Student: The target is an ABM domain-containing protein from Mucilaginibacter galii: MVPEFYWGKKKATSHAAVTAITFKRSEQIELALVIYYITNTAMNVKLLAFLHCNTDAEDTFELELKKLVEASAAEEGCLHYELYQYENERCHYVIIEQWKDEAALQHHHETVHYKNFGRVAPVLLTKPVEVKVLTRLA

The starting design is a 93-residue minibinder: MKELKREFLELLKKYKDKDGFKELVDDAEEAFEENGDISAGQLLEIMVAISAIKPSADPEEVKKLRKELLELYKKEDYDKMFEKVYEFVKKNQ

A model of the two together, with the target as the first chain:
């Protein structure tokens, strides 16, 4: 008896058997859900942007950040765009971003509001913006 | 003021063959052609780029200029910002 081969076939067979017994119309629904799932969840891009401004630029930087957030949150492909400051550390910020897909993120980088921020930010920042793209684990 | 901005763009053409400057200069030329002006953000970007590649630029002068430009930016005195950046670029050719 070969459990691994049976497991691979059992896995597909068990799913198919349940589907065949109870969900003949539900096979079409399940395929539609899989297509919907692949289209909508596997493509999302999540990232964090960490920013640290000069202390003499705090007021100006927050104003520029709020302009960036307002325009970015209004983009069609933007699912989430929120700005936070560290609770006990002034001049330290994080933007939490989620985009529909990679194309939406690429479009974001081509917008006037993103480019304008990129032109002003270097004179206001102590160091380059650090971006961490995230992979969901749970 | 428009003629001075045209002169400034001519001066910047010297930098087009340096890495990272071609797009910067092309964008400024495009903005001027479309709007008759160079934005405050573009002026700041140019100042930062020039200060990064000019070893002869006095670090204390750059620090002072940065502070002056930030104050002018807050006041929206963009004509004065242009004058300061133009003088800086001319001095550090």
């Amino acid at each position: 008896m070969v459990p691994e081969f049976y497991w691979g076939k059992k896995k597909a067979t068990s799913h198919a058997a349940v589907t065949a017994i109870t969900f003949k119309r539900s096979e079409q629904i399940e395929l539609a859900l899989v297509i919907y799932y692949i289209t909508n969840t596997a493509m999302n891009v999540k990232l964090l942007a960490f920013l640290h401004c000069n202390t003499d630029a705090e007021d100006t930087f927050e104003l520029e950040l709020k302009k960036l957030v307002e325009a970015s949150a209004a983009e069609e492909g933007c699912l989430h765009y929120e700005l936070y400051q560290y609770e006990n550390e002034r001049c330290h910020y994080v933007i939490i971003e989620q985009w529909k897909d990679e194309a939406a993120l690429q479009h974001h980088h081509e917008t006037v509001h993103y480019k304008n921020f990129g032109r002003v930010a270097p004179v206001l920042l102590t160091k380059p913006v650090e971006v961490k793209v995230l992979t969901r684990l749970a | 003021m428009k003629e001075l901005k045209r002169e400034f763009l001519e001066l910047l053409k010297k930098y087009k063959d340096k890495d990272g400057f071609k797009e910067l200069v092309d964008d400024a030329e495009e903005a001027f052609e479309e709007n008759g002006d160079i934005s405050a953000g573009q002026l700041l970007e140019i100042m930062v780029a020039i200060s990064a590649i000019k070893p002869s630029a006095d670090p204390e002068e750059v620090k002072k200029l940065r502070k002056e430009l930030l104050e002018l930016y807050k006041k929206e005195d963009y004509d004065k910002m242009f004058e300061k950046v133009y003088e800086f670029v001319k001095k550090n050719q």

How does it sit?

Tutor: The structures and binding effects here are inferred by computation, not observed. On binder helix 3, L44 rests against target V120 and V123, V48 against V123, and Q42 against R119. Binder D27 and E45 form salt bridges with that arginine. On helix 4, R66 pairs with target D56, L70 meets target L124, and Y73 lies against target T60, E64 and V120, hydrogen-bonding to E64.

Student: Taking that as the parent sequence, our running best, what do L11I, Q42H and A52K do?

Tutor: The modelled interaction gets weaker, so they are dropped. H42 still lies against target R119 and adds a hydrogen bond, while the other positions make no lasting target contact. The contacts don't explain the loss.

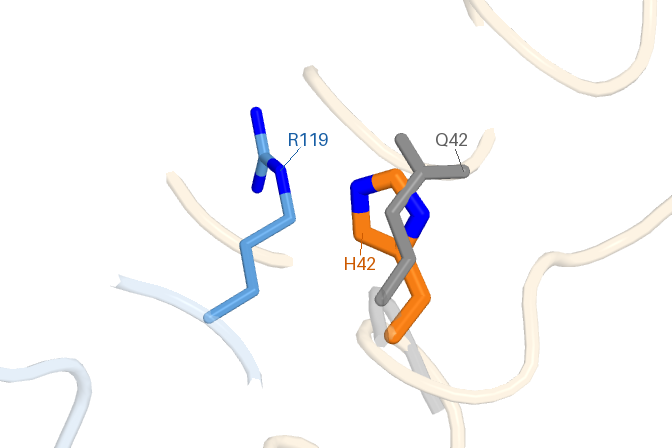
Q42H beside target R119, with the old side chain gray, the new orange and the target blue. Only one of the repeated predictions is pictured each time, with dashes for its possible hydrogen bonds; the text goes by what most predictions agree on, which may be fewer bonds.

Student: What about L24V and L70V?

Tutor: They strengthen the modelled interaction, and this variant becomes the parent sequence. The smaller V70 keeps target L124 and adds V123, while binder K74 gains a salt bridge to target D59. Helix 4 may fit better, though V24 could contribute without touching the target.

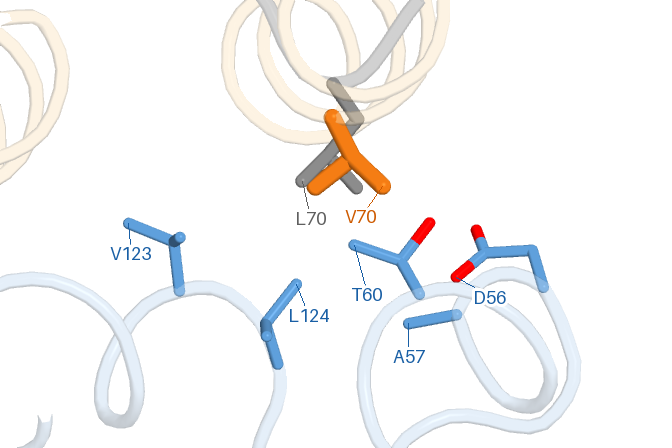
L70V among target D56, A57, T60, V123 and L124.

Student: And L44Q, V48K and K67A?

Tutor: The modelled interaction gets much weaker, with no reliable pose. Binder L44 covered target V120 and V123, V48 grazed V123, and binder K67 touched target D56. Polar replacements may suit those valines poorly, but no edit is isolated.

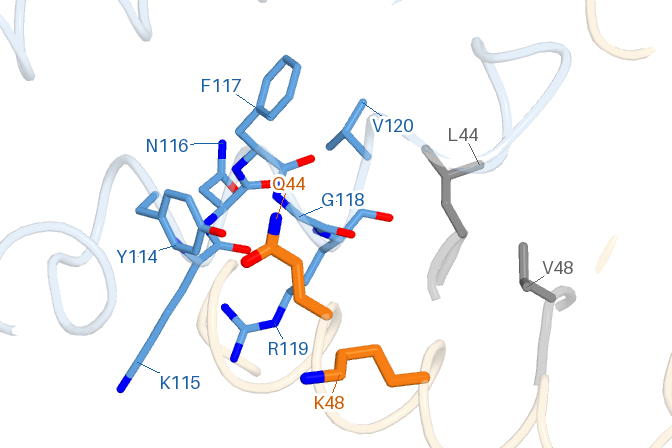
L44Q and V48K overlaid on the parent's pose, near target N116, R119 and V120.

Student: K16R, V48H and Y78H?

Tutor: The modelled interaction is about the same, so the parent sequence stays. H48 reaches target P122 as well as V123, and binder M47 now meets V123, without evident benefit. Positions 16 and 78 remain off the interface.

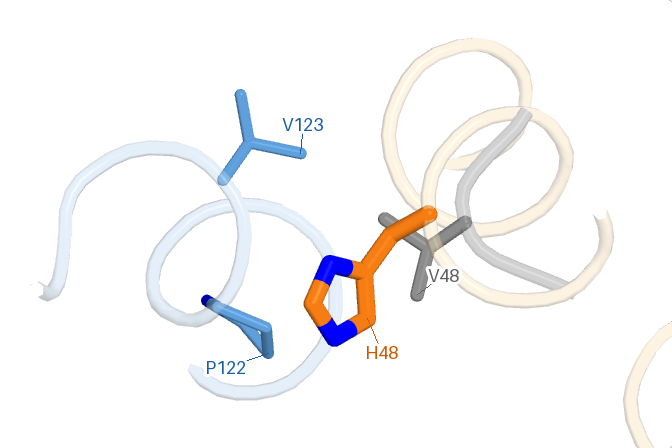
V48H beside target P122 and V123.

Student: How about L44N, E45K and Y73W?

Tutor: They greatly weaken the modelled interaction, leaving the placement uncertain. N44 offers the target valines less nonpolar surface, K45 puts a positive charge where glutamate paired with target R119, and W73 lacks the hydroxyl available to target E64. Any could be responsible.

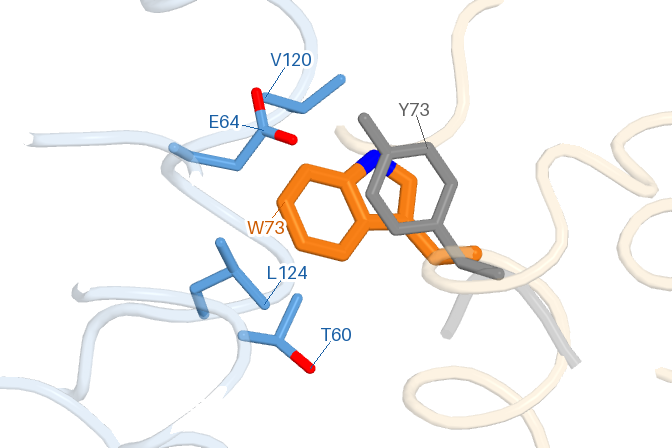
Y73W among target T60, E64, V120 and L124.

Student: L44Y, K67S and Y73N?

Tutor: The modelled interaction is far weaker, and no dependable pose emerges. Tyrosine may crowd the target valines that leucine covered, while the shorter S67 and N73 may fall short of target D56 and E64.

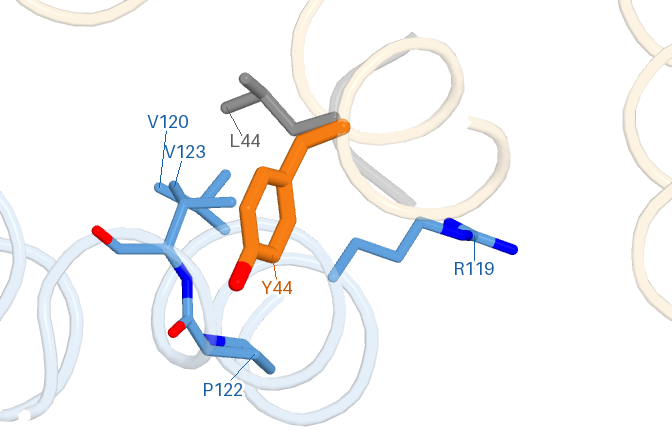
L44Y overlaid on the parent's pose, near target R119, V120, P122 and V123.

Student: What happens with D27T, G41S and K67R?

Tutor: The modelled interaction weakens sharply, without a trustworthy pose. T27 lacks the charge that paired with target R119, a plausible cost. However, S41 also adds a polar group where glycine skimmed target R119 and V120, and R67 alters a contact with target D56.

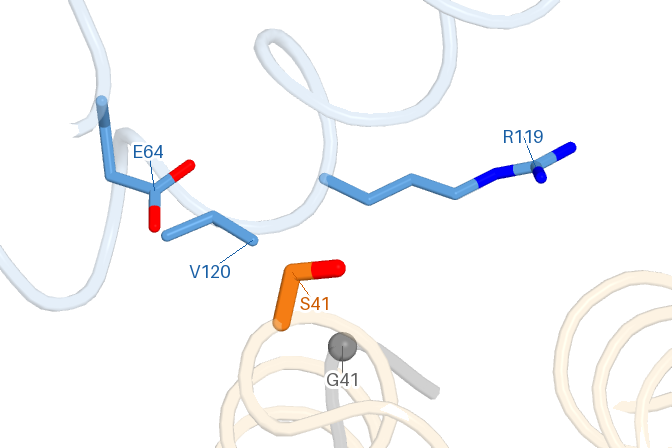
G41S near target E64, R119 and V120.

Student: And G41P, Q42H and V48H?

Tutor: The modelled interaction gets stronger, and all three enter the parent sequence. P41 nestles against target N116, R119 and V120, and H42 keeps the R119 contact. H48 meets target P122 and V123, with binder M47 also reaching V123. Proline's compact ring may fill space that glycine left, though its effect isn't isolated.

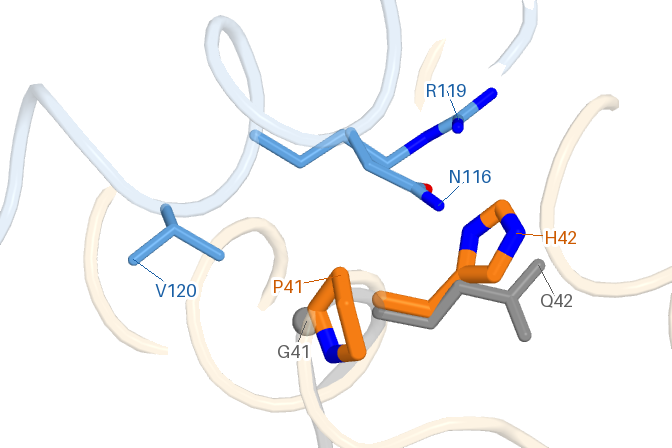
G41P and Q42H beside target N116, R119 and V120.

Student: P41Y, H48M and R66H?

Tutor: This variant has a much weaker modelled interaction and no convincing placement. Tyrosine may be too large for proline's site, M48 replaces the ring against target P122, and the shorter, mostly neutral H66 is unlikely to keep the salt bridge to target D56.

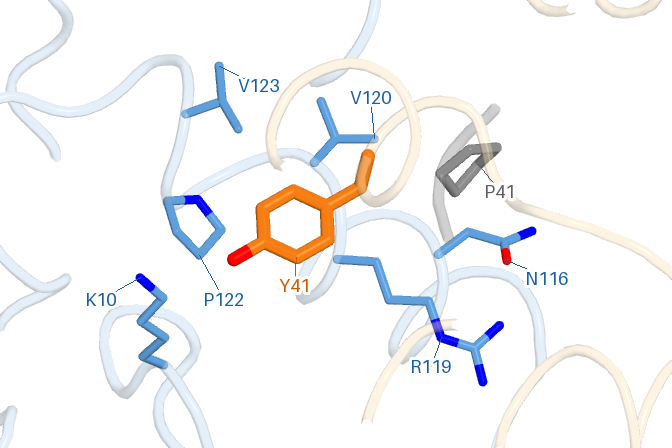
P41Y near target N116, R119 and V120.

Student: What does K74L do alone?

Tutor: It leaves the modelled interaction about level and isn't kept. The salt bridge gives way to glancing contacts with target D59, T60 and L63, while binder V70 gains target A57. That bridge appears dispensable.

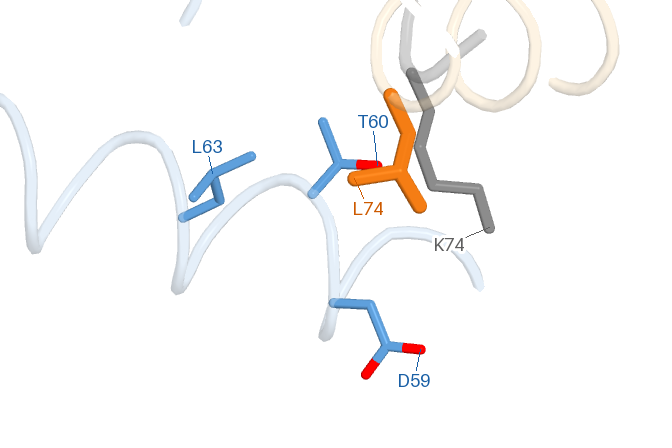
K74L beside target D59, T60 and L63.

Student: G20R, A49M and R66Y?

Tutor: The modelled interaction becomes far weaker. Y66 retains target V123 but loses the salt bridge to D56, and binder M47 and H48 lose their V123 contacts. Positions 20 and 49 stay off the interface, making R66Y the likeliest cause.

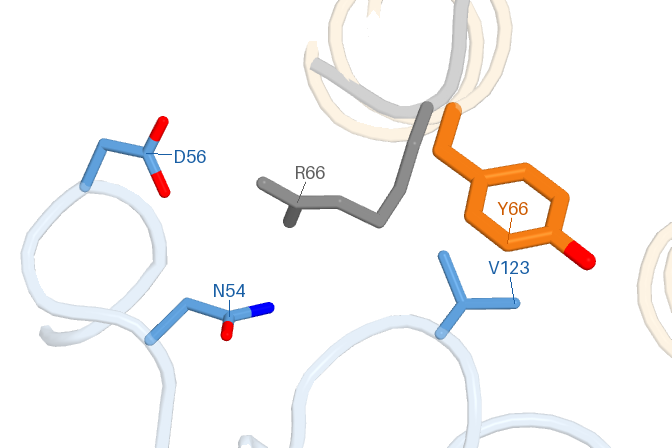
R66Y near target N54, D56 and V123.

Student: What if R66E accompanies K74L?

Tutor: A much weaker modelled interaction results, with no reliable pose. Since K74L alone changed little, this points to R66E. Glutamate would presumably repel target D56, which arginine attracted.

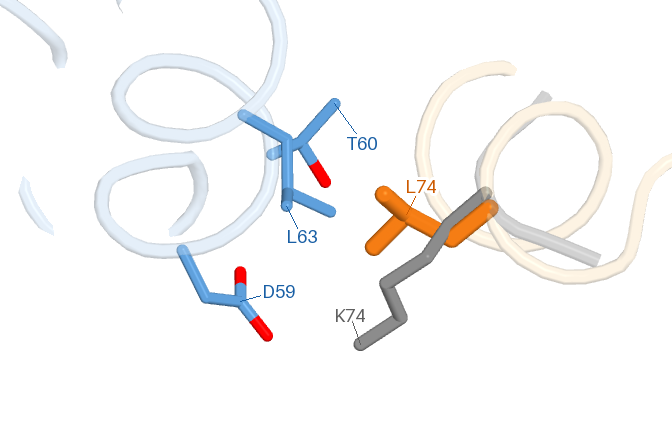
K74L overlaid on the parent's pose, near target D59, T60 and L63.

Student: And M47F?

Tutor: The modelled interaction strengthens, so F47 joins the parent sequence. This helix 3 residue now only grazes target V123, while binder K67 gains contact with target D56. The ring might adjust how the binder's helices settle, but its target contact doesn't explain the gain.

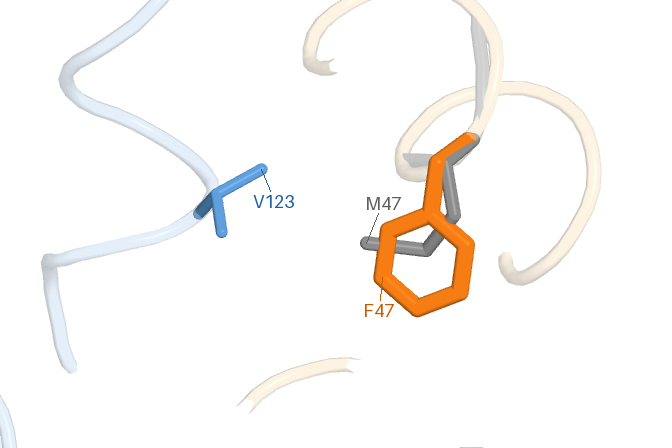
M47F beside target V123.

Student: L4V and A31N?

Tutor: The modelled interaction hardly changes, and neither is kept. These positions, on helices 1 and 2, lack lasting target contacts before and after. Binder H42 gains a hydrogen bond to target R119, to no apparent advantage.

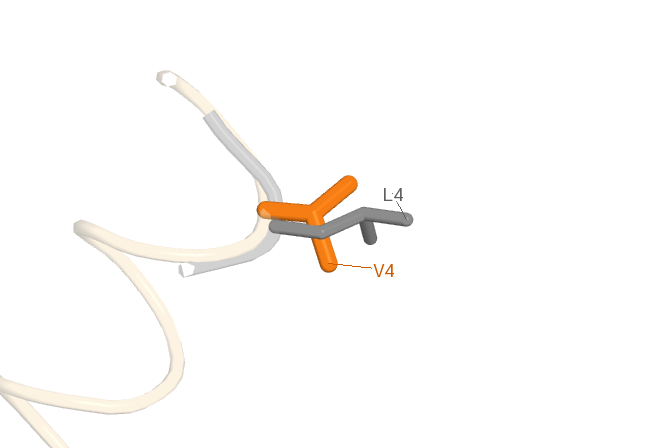
L4V, with no target residue close enough to draw.

Student: How do K74R and K80G fare?

Tutor: The modelled interaction holds about steady, so the parent sequence stands. R74 brushes target T60 instead of pairing with D59, and position 80 remains off the interface. Binder R66 gains a hydrogen bond to the backbone of target V123.

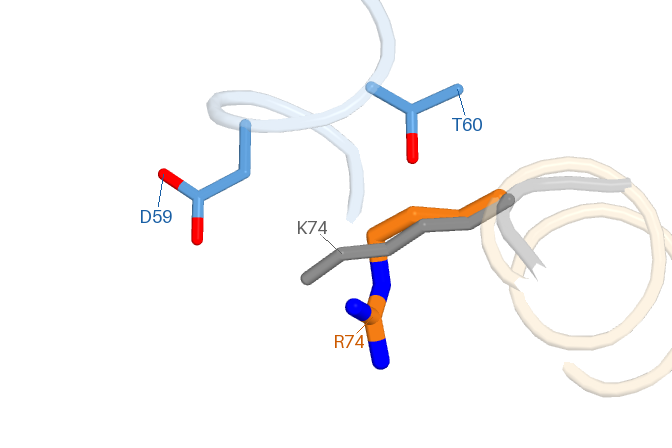
K74R beside target D59 and T60.

Student: And K74R by itself?

Tutor: Again the modelled interaction is essentially unchanged, and the edit is dropped. Arginine rests on target T60, further suggesting that the D59 bridge is optional.

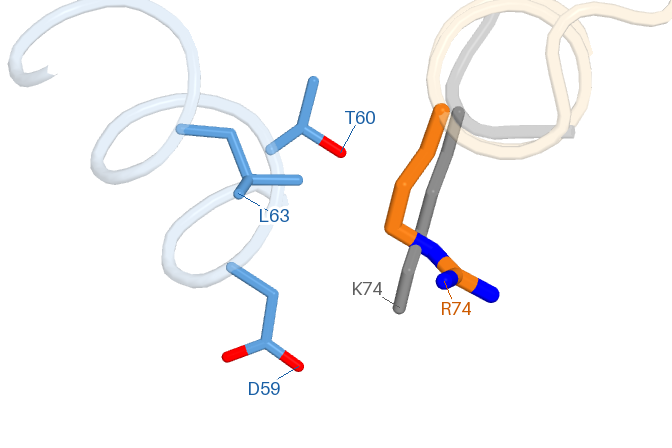
K74R near target D59, T60 and L63.

Student: R66F, V70L and Y73W?

Tutor: Together they make the modelled interaction far weaker, with no dependable pose. F66 cannot form a salt bridge with target D56, while L70 and W73 add bulk near target T60. The starting design accommodated L70, so the other edits are likelier causes.

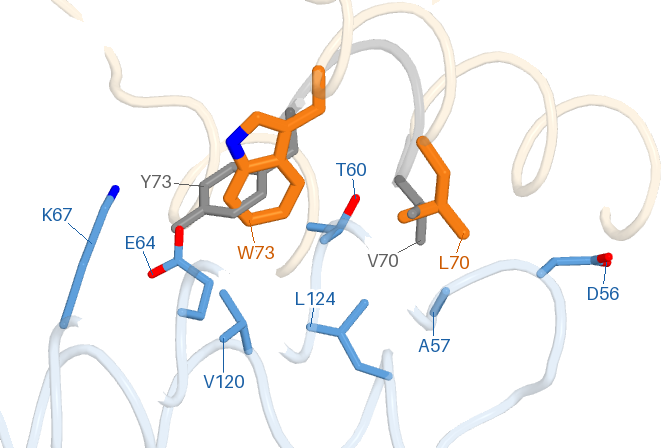
Y73W and V70L near target A57, T60, E64, V120 and L124.

Student: What about P41E and H42W?

Tutor: The modelled interaction weakens greatly. E41 keeps target R119 and V120 but loses N116, and forms no salt bridge. W42 lies on target R119 as histidine did. Losing proline's fit or adding tryptophan's bulk may hurt, though the contacts hardly explain so large a drop.

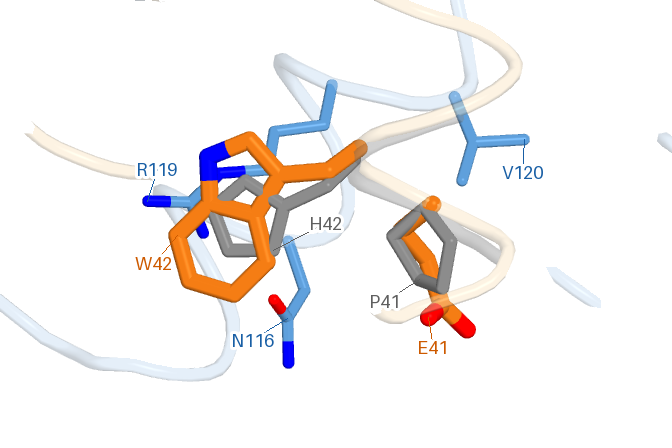
P41E and H42W near target N116, R119 and V120, with the old binder overlaid on the new pose.

Student: Which design comes out best overall?

Tutor: The one carrying L24V, G41P, Q42H, M47F, V48H and L70V: MKELKREFLELLKKYKDKDGFKEVVDDAEEAFEENGDISAPHLLEIFHAISAIKPSADPEEVKKLRKELVELYKKEDYDKMFEKVYEFVKKNQ

Its modelled interaction is much stronger than the starting design's, and its interface is confidently predicted.

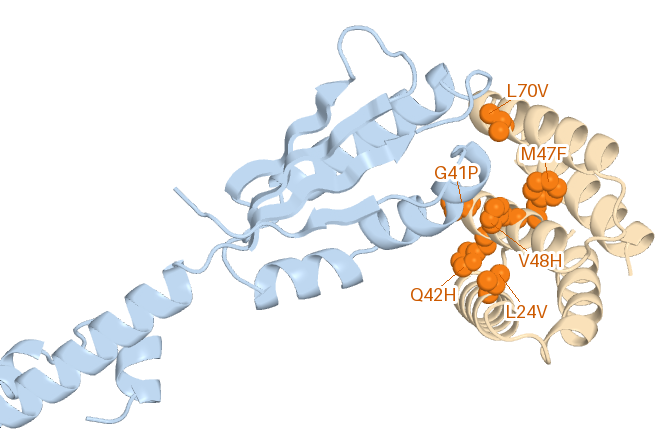
The final complex, with the target pale blue, the binder pale orange and side chains changed from the start as orange spheres.

Student: What does this target want from a binder?

Tutor: The predictions favor nonpolar cover for the target's V120, P122, V123 and L124, supplied by compact P41, aliphatic L44 and V70, and the ring of H48. Around that patch they favor complementary partners: acidic D27 and E45 for target R119, arginine at 66 for target D56, and tyrosine at 73 for target E64. Phenylalanine is preferred to methionine at binder position 47, while 74 tolerates leucine or arginine.

Most edits came in groups, so the evidence for individual residues is clearest at 47, 66 and 74. The predictions disfavor variants that replace R66 or Y73, remove the acids facing target R119, put polar or aromatic residues at 44, or put serine, tyrosine or glutamate at 41.